# Fitting a minibinder to the strand edge of an FHA domain-containing protein

An exposed β-strand edge poses a double chemical problem. Its backbone offers hydrogen bonds only to a well-aligned partner, while the side chains around it mix nonpolar surface with charges that are costly to take out of water. Here a 64-residue minibinder meets such a site on an FHA domain-containing protein from Actinomycetes. Every structure and every effect on binding described here is computed, not measured.

Target sequence: MSTKAFPPQILPPWVRSLAAGVPEAPEGADPLPPAPPGTMFVLGEEVGWAVPPRPFEILFGRDEDSVNIPLGVKDKHISRVHGRLVCHGREWTMRNEGRLPMLFPGDAMLLTGQERLVQDAYTPVYIGDLSEAVHCLEIRLVGGRRAPGDVRADDETVPPQEHPLSRVERLVLASLAQRYLRALPRAQPMAWRQVADDLRRSPLAVERNWNEGTAARIVAGVRERLSHPDYRPRVEGLLRDEALGEPLGNALNDNLIRALLQSTTLVPQDLEPLGLGEE

Starting binder: MPRIRIRSFTRIEDDDGSVAFQFTYEYLDDRRRPFGALREALRQLLPLLSPYFGESFLEYLLRP

The predicted pose of the binder on its target:
């Protein structure tokens, strides 16, 4: 018998109060064991779960009475049972049972009826109609690998080599990359007008006459510097290739932002000096 | 880090001795900050989770 399908707001009869303290270890007892690999921590919009690796299912979706993690309760675009996380003893899978795709950093998707193994240490999952609200399910997995969208991708024998940015360059790039730093699906660079507005409002950047051209030139300078033949580590895709034509849309800036995220040069905390982070 | 408050923490034990934990939270302001909410929740729940998951592991999981 499992504890699956518990309504998130109805407590089972054997549940103790939240005031339950840390169990007291007997004198001389061994320390409590660490969480075993495969333990999952998952959080929706109001409800989260911490589950050791054993046969267990976590349902998520709009219908509070049918799922363990309500998500998008007031958003009819979210299916009643939109998906499930299933532990098969030591591995977890996620299945999309809803109408909308599940979106992940790096433009990966899990479409209706598809299933994927949950392998990364941190997996944010976005569900929603892009024209309305986007909902997020956050997953942390003990023993998981570092995700490509994780700004701490440093499993090499050498730490990731950050790209040097001036204070001003960092502010401009953080504003440009807001959607990426917030892990929004289908992230694109911000419009230059919005970047200029952000910088005009920033106490740390107010000493400049910010406009679209100034912001754009600063970013172009970073692309040129990181593309220089003598620069290491080399970053590709930051300049127009005349033999292949100009990349469509914001591709050059998208490539730059992704390189800065992958190298952990830009992190979500870089939004804070702009007043776009917490507080 | 998102500003959140843990509202409830519930230890769930099945007939076979399996243990899972359900918790609920709320944002302390109107901004929605899904990125990092789980990390902050785990940081606040650390004293309650550490007997089952080891304090040193939870601190490792929460490293920046």

Residues of the target are always labelled as such, and all others belong to the binder. In the starting model, F21, F23 and Y25 on the binder's second strand pair with the backbone of target A50, G48 and E46. The backbone of G36, A37 and L38, where the first helix begins, hydrogen-bonds to target E138, and L38, L42, F53 and F57 gather around target F41.

Each trial mutates the template, meaning the best design so far, and is compared with it.

## The paired strand and the loop before the first helix

Trial 1, R7Q+S18D+F21W+R32H, is predicted to bind far worse. In the template, S18 rests against target R54, F21 lies on target A50, R32 grazes target E45, and R7 has no stable partner. The variant cannot be placed reliably, so its contacts are unknown. Tryptophan may be too bulky beside the paired backbones, but the effect cannot be assigned to any one mutation.

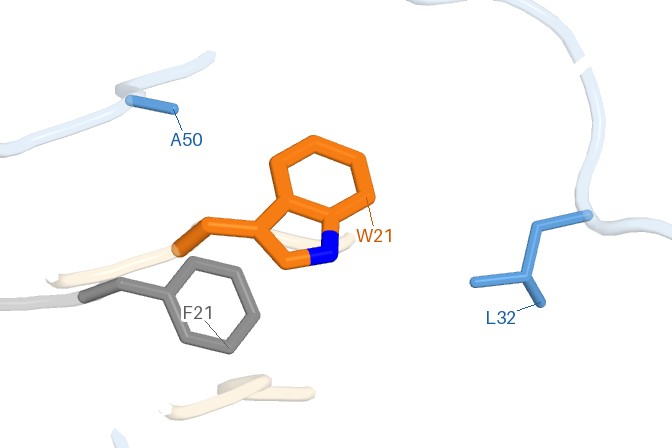
F21W near target L32 and A50, with the old side chain in gray, the new one in orange and target residues in blue. These views use one predicted model apiece and draw its polar contacts as dashes; a bond that most other predictions lack is treated as absent in the text.

Trial 2 makes the single mutation F35R, and predicted affinity rises. The phenylalanine in this loop only brushes target E138, whereas arginine lies against target P124 and T264. The binder also shifts, bringing R31 against target R170. A long, flexible side chain with a polar tip plausibly suits this partly polar surface better than a little-used ring. F35R joins the template.

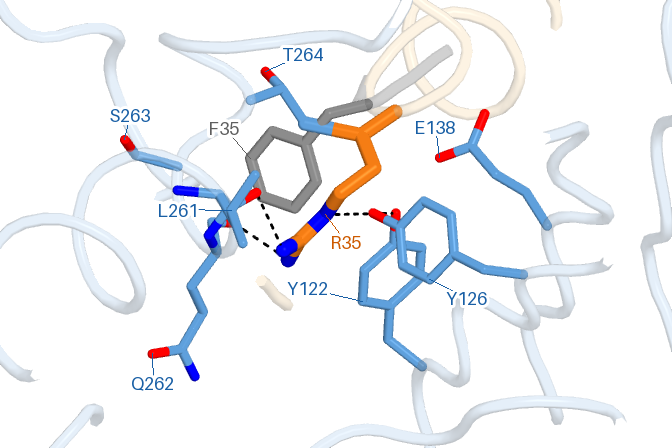
F35R among target Y122, Y126, E138 and T264, with the old binder overlaid on the new pose.

## Around target F41 and along the strand edge

With L42Y+F53Y in trial 3, the modelled interface deteriorates sharply. L42, in the first helix, normally touches target F41, and F53, in the following loop, covers target A35, T39 and F41. No dependable pose emerges for the variant. Both mutations bring a hydroxyl to a largely nonpolar patch, and L42Y also adds considerable bulk, so crowding is a reasonable guess. Neither is kept from this trial.

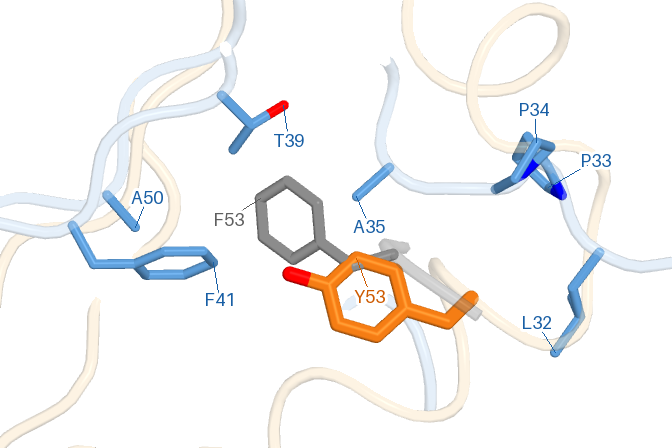
F53Y near target P34, A35, T39 and F41, with the variant overlaid on the template's pose.

Trial 4 tests S8A+Y25K, and the predicted effect is strongly negative. S8, on the first strand, hardly reaches target L11. Y25 does much more, lying against target L43, E45 and E46 and hydrogen-bonding to the backbone there. The variant's placement is uncertain, but lysine may be a poor replacement for a hydrophobic side chain over target L43. The template stays as it is.

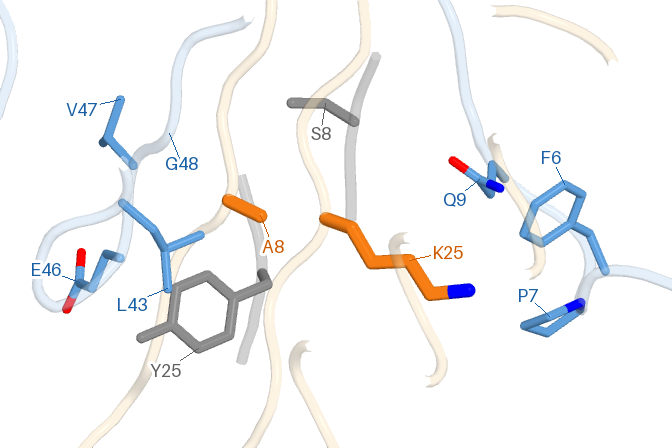
Y25K and S8A on the template's pose, with target F6, P7, L43 and E46 among the residues drawn.

In trial 5, Q22M+R32L is predicted to impair binding severely. Methionine keeps the glutamine's contacts with target V47 and W49 and adds target L11, while leucine gives up the arginine's contact with target Q269. As the binder moves, V19 and Y60 find partners, but R31 leaves target R170 and R33 leaves target E162. Loosening this arginine-rich loop may outweigh the gains, although the mutations are not tested separately. Both are dropped.

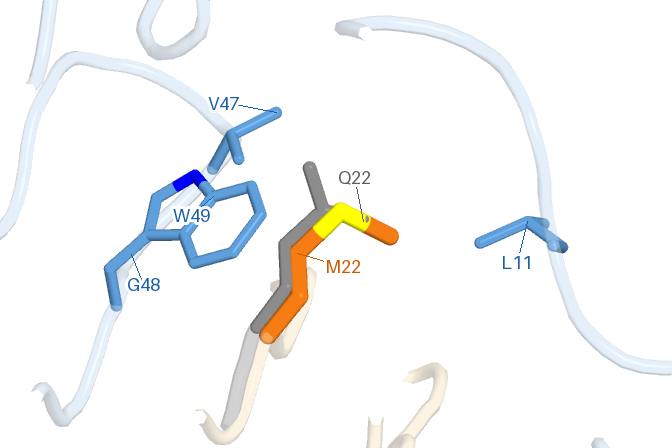
Q22M beside target L11, V47, G48 and W49, with the old binder overlaid on the new pose.

Trial 6 introduces F53A+Y60R, and predicted affinity falls steeply. Y60, in the second helix, has no lasting target contact in the template, whereas F53 covers target A35, T39 and F41. A methyl group cannot fill the space of a ring, which makes lost packing the likelier cause, though there is no trustworthy pose to confirm it.

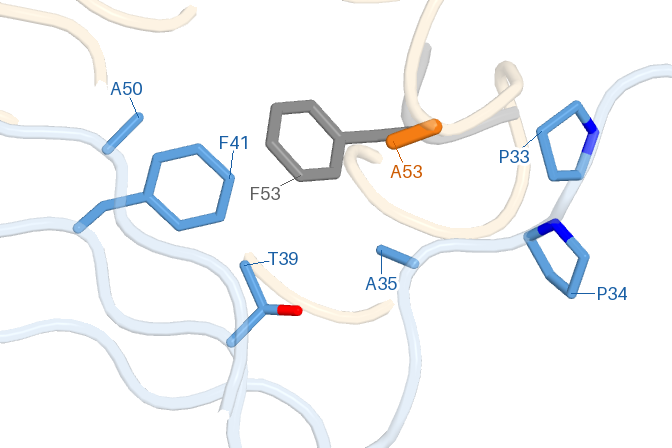
F53A on the template's pose, near target A35, T39, F41 and A50.

Trial 7, R31Q+L46Q, leaves predicted binding about the same. R31 forms a salt bridge with target D270 but also sits against the like charge of target R170, and glutamine engages neither. In the shifted pose, Q46 on the first helix reaches target A25, where leucine had no steady partner. Losing an attraction and a repulsion together may roughly cancel. The template is unchanged.

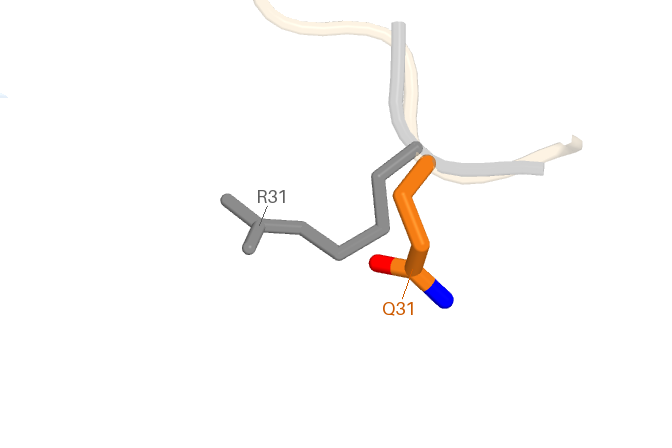
R31Q with the old binder overlaid on the new pose and no target residue near enough to draw.

## The surface around target W49 and A50

Trial 8 changes only A20I, and the design is predicted to bind much worse. On the second strand, alanine touches target W49 and F56, and isoleucine keeps both and adds target V51. Elsewhere D14 gains target R54, but S18 loses it, R31 slips off target R170, and F53 parts from target T39. The branched side chain probably wedges into a space suited to a small one, so a local gain can unsettle the wider fit. A20 stays.

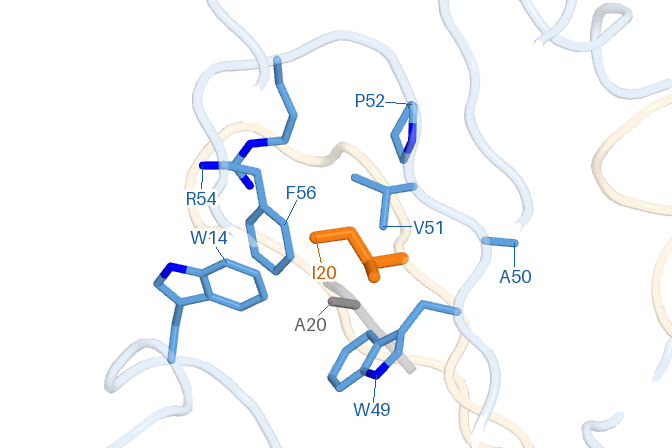
A20I surrounded by target W49, V51, R54 and F56.

For F21P+R63E in trial 9, the predicted effect is large and negative. R63, near the binder's C-terminus, lies close to target R146, so reversing its charge could in principle help. F21, however, pairs with the backbone of target A50, and proline lacks an amide hydrogen and fits poorly within a strand. Disrupted pairing is the natural inference, although the variant has no reliable pose.

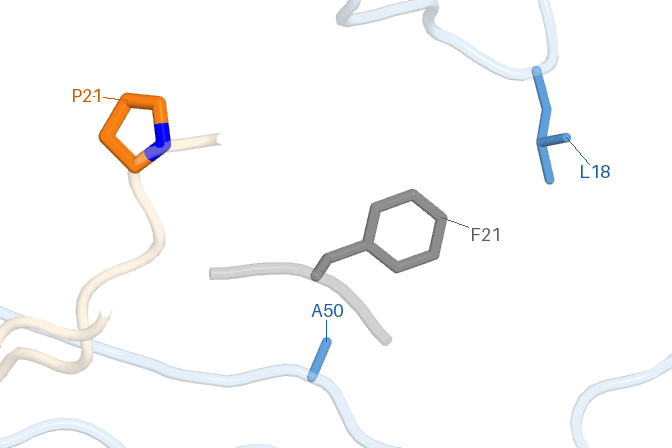
F21P near target L18 and A50, overlaid on the template's pose.

Trial 10 combines I12F+F53Y, and the modelled interface improves. On the first strand, F12 keeps the isoleucine's contact with target W49 and extends to target V15. Y53 still touches target A35 and F41, but loses target T39 and the backbone bond to target A35. Meanwhile R35 gains a hydrogen bond to the backbone of target A153, and A20 and R31 lose some packing.

The larger aromatic surface at position 12 may supply the benefit, but it is not isolated. Because tyrosine is tolerated at position 53 here, L42Y becomes the main suspect in trial 3. Both I12F and F53Y are carried forward.

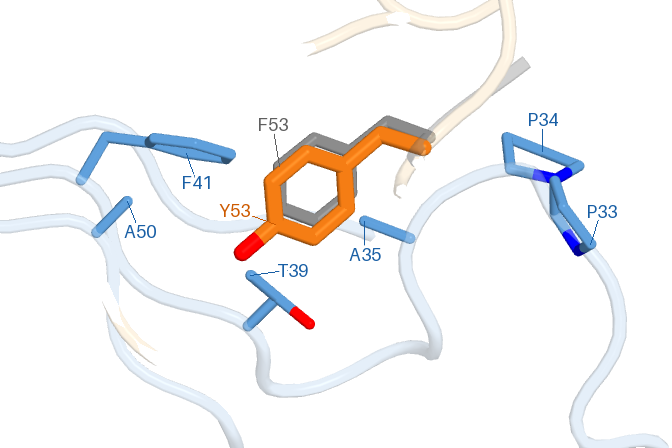
F53Y beside target A35, T39 and F41, with the old binder overlaid on the new pose.

## The strand ends and the flanking loops

Trial 11, Y25I+Y27N+L46R+G54S, is predicted to bind better. I25 preserves the packing against target L43 and E46 and the strand pairing, while giving up the tyrosine's hydrogen bonds to target G44 and E45. Together with trial 4, this suggests that hydrophobic character matters more here than the hydroxyl. Positions 27 and 46 have no stable target contact before or after.

In the loop between the helices, G54 only skims target P33, whereas S54 makes a backbone hydrogen bond with it. The binder resettles, with F12 gaining target L18 and F23 losing target L43, among other changes. All four mutations enter the template, and the credit belongs to the set.

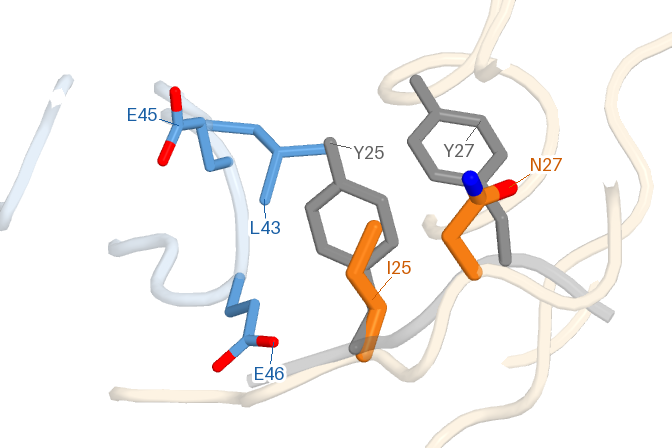
Y25I and Y27N with target L43, E45 and E46, the old binder overlaid on the new pose.

In trial 12, R7L+G36D makes predicted affinity fall a long way. R7 has no steady partner on the target, but the backbone of G36 hydrogen-bonds to target E138. Aspartate would put a negative charge beside that glutamate and might restrict a turn that glycine makes easily. With no credible pose for the variant, both explanations remain tentative.

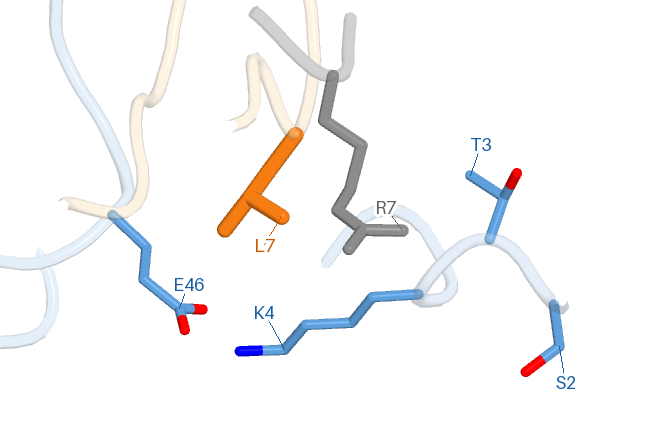
R7L on the template's pose, near target S2, T3, K4 and E46.

Trial 13 is F9Y alone, which is predicted to impair binding greatly. F9, on the first strand, rests on target P23. Tyrosine instead touches target G21 and V22 and forms a backbone hydrogen bond with target G21. In the altered pose, A20 trades target W14 and V51 for target W49, and F21 loses its packing against target A50. The hydroxyl seems to favor a local arrangement at the expense of the central strand, and F9 is retained.

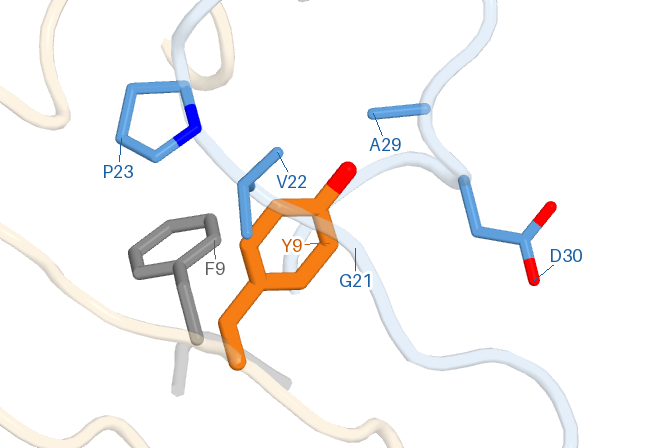
F9Y beside target G21, V22, P23, A29 and D30.

With E13N+L48D in trial 14, the predicted effect is roughly neutral. On the first strand, E13 pairs with the backbone of target R16 and S17, and asparagine keeps only the former. In the first helix, aspartate loses the leucine's contact with target V22, and P51 leaves target A25. The contacts do not explain why these losses cost so little. Neither mutation is adopted.

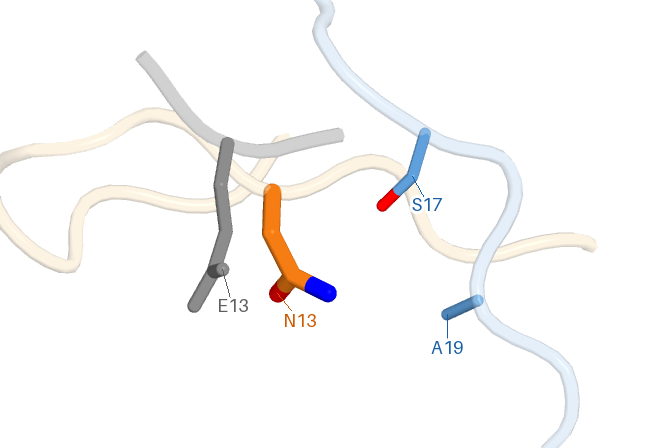
E13N near target S17 and A19.

Trial 15 brings Q22K+P51E, and predicted affinity rises. Lysine keeps the glutamine's contacts with target V47 and W49, presumably through its hydrocarbon stem, but loses target F6. P51 touched target A25, whereas E51 just grazes target L32. The gains appear elsewhere as the binder shifts: R32 forms a salt bridge with target E45, and S54 and the backbone of E55 engage target D30. F12 loses target L11, V15 and L18. The benefit may therefore come from repositioning, and both mutations are kept.

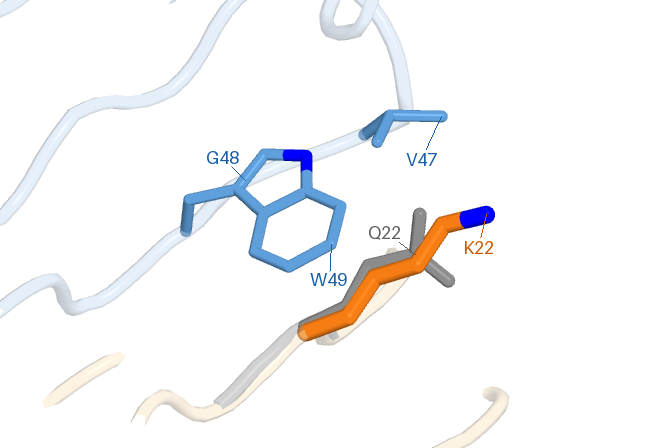
Q22K beside target V47, G48 and W49, with the old binder overlaid on the new pose.

## The whole interface

The best design carries I12F+Q22K+Y25I+Y27N+F35R+L46R+P51E+F53Y+G54S. It is predicted to bind far better than the starting binder, and its interface is modelled with confidence.

Final binder: MPRIRIRSFTRFEDDDGSVAFKFTIENLDDRRRPRGALREALRQLRPLLSEYYSESFLEYLLRP

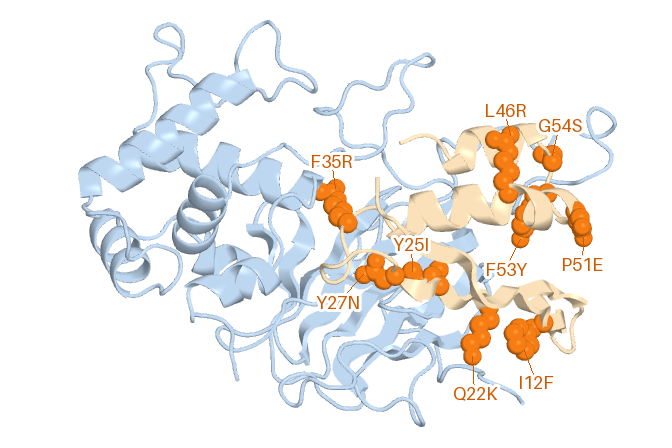
The final complex, with the target in pale blue, the binder in pale orange and side chains that differ from the start as orange spheres.

The predictions favor a binder whose positions 21, 23 and 25 pair with the backbone of target A50, G48 and E46. Along that strand they favor a small residue at 20, phenylalanine retained at 21, a long side chain with a polar tip at 22, and a hydrophobic one at 25. On the neighboring strand, phenylalanine suits position 9 and also position 12, which lies against target W49.

Around target F41, the preferred designs keep L42 and F57, with an aromatic ring at 53 against target A35. In the loop before the first helix, they have arginine at 32 and 35 and glycine at 36, where the backbone meets target E138.

The clearest things to avoid are isoleucine's bulk at 20 and a hydroxyl on the ring at 9, since each is tested alone. Combined mutations also argue, less firmly, against proline or tryptophan at 21, lysine at 25, leucine at 32, aspartate at 36, tyrosine at 42 and alanine at 53.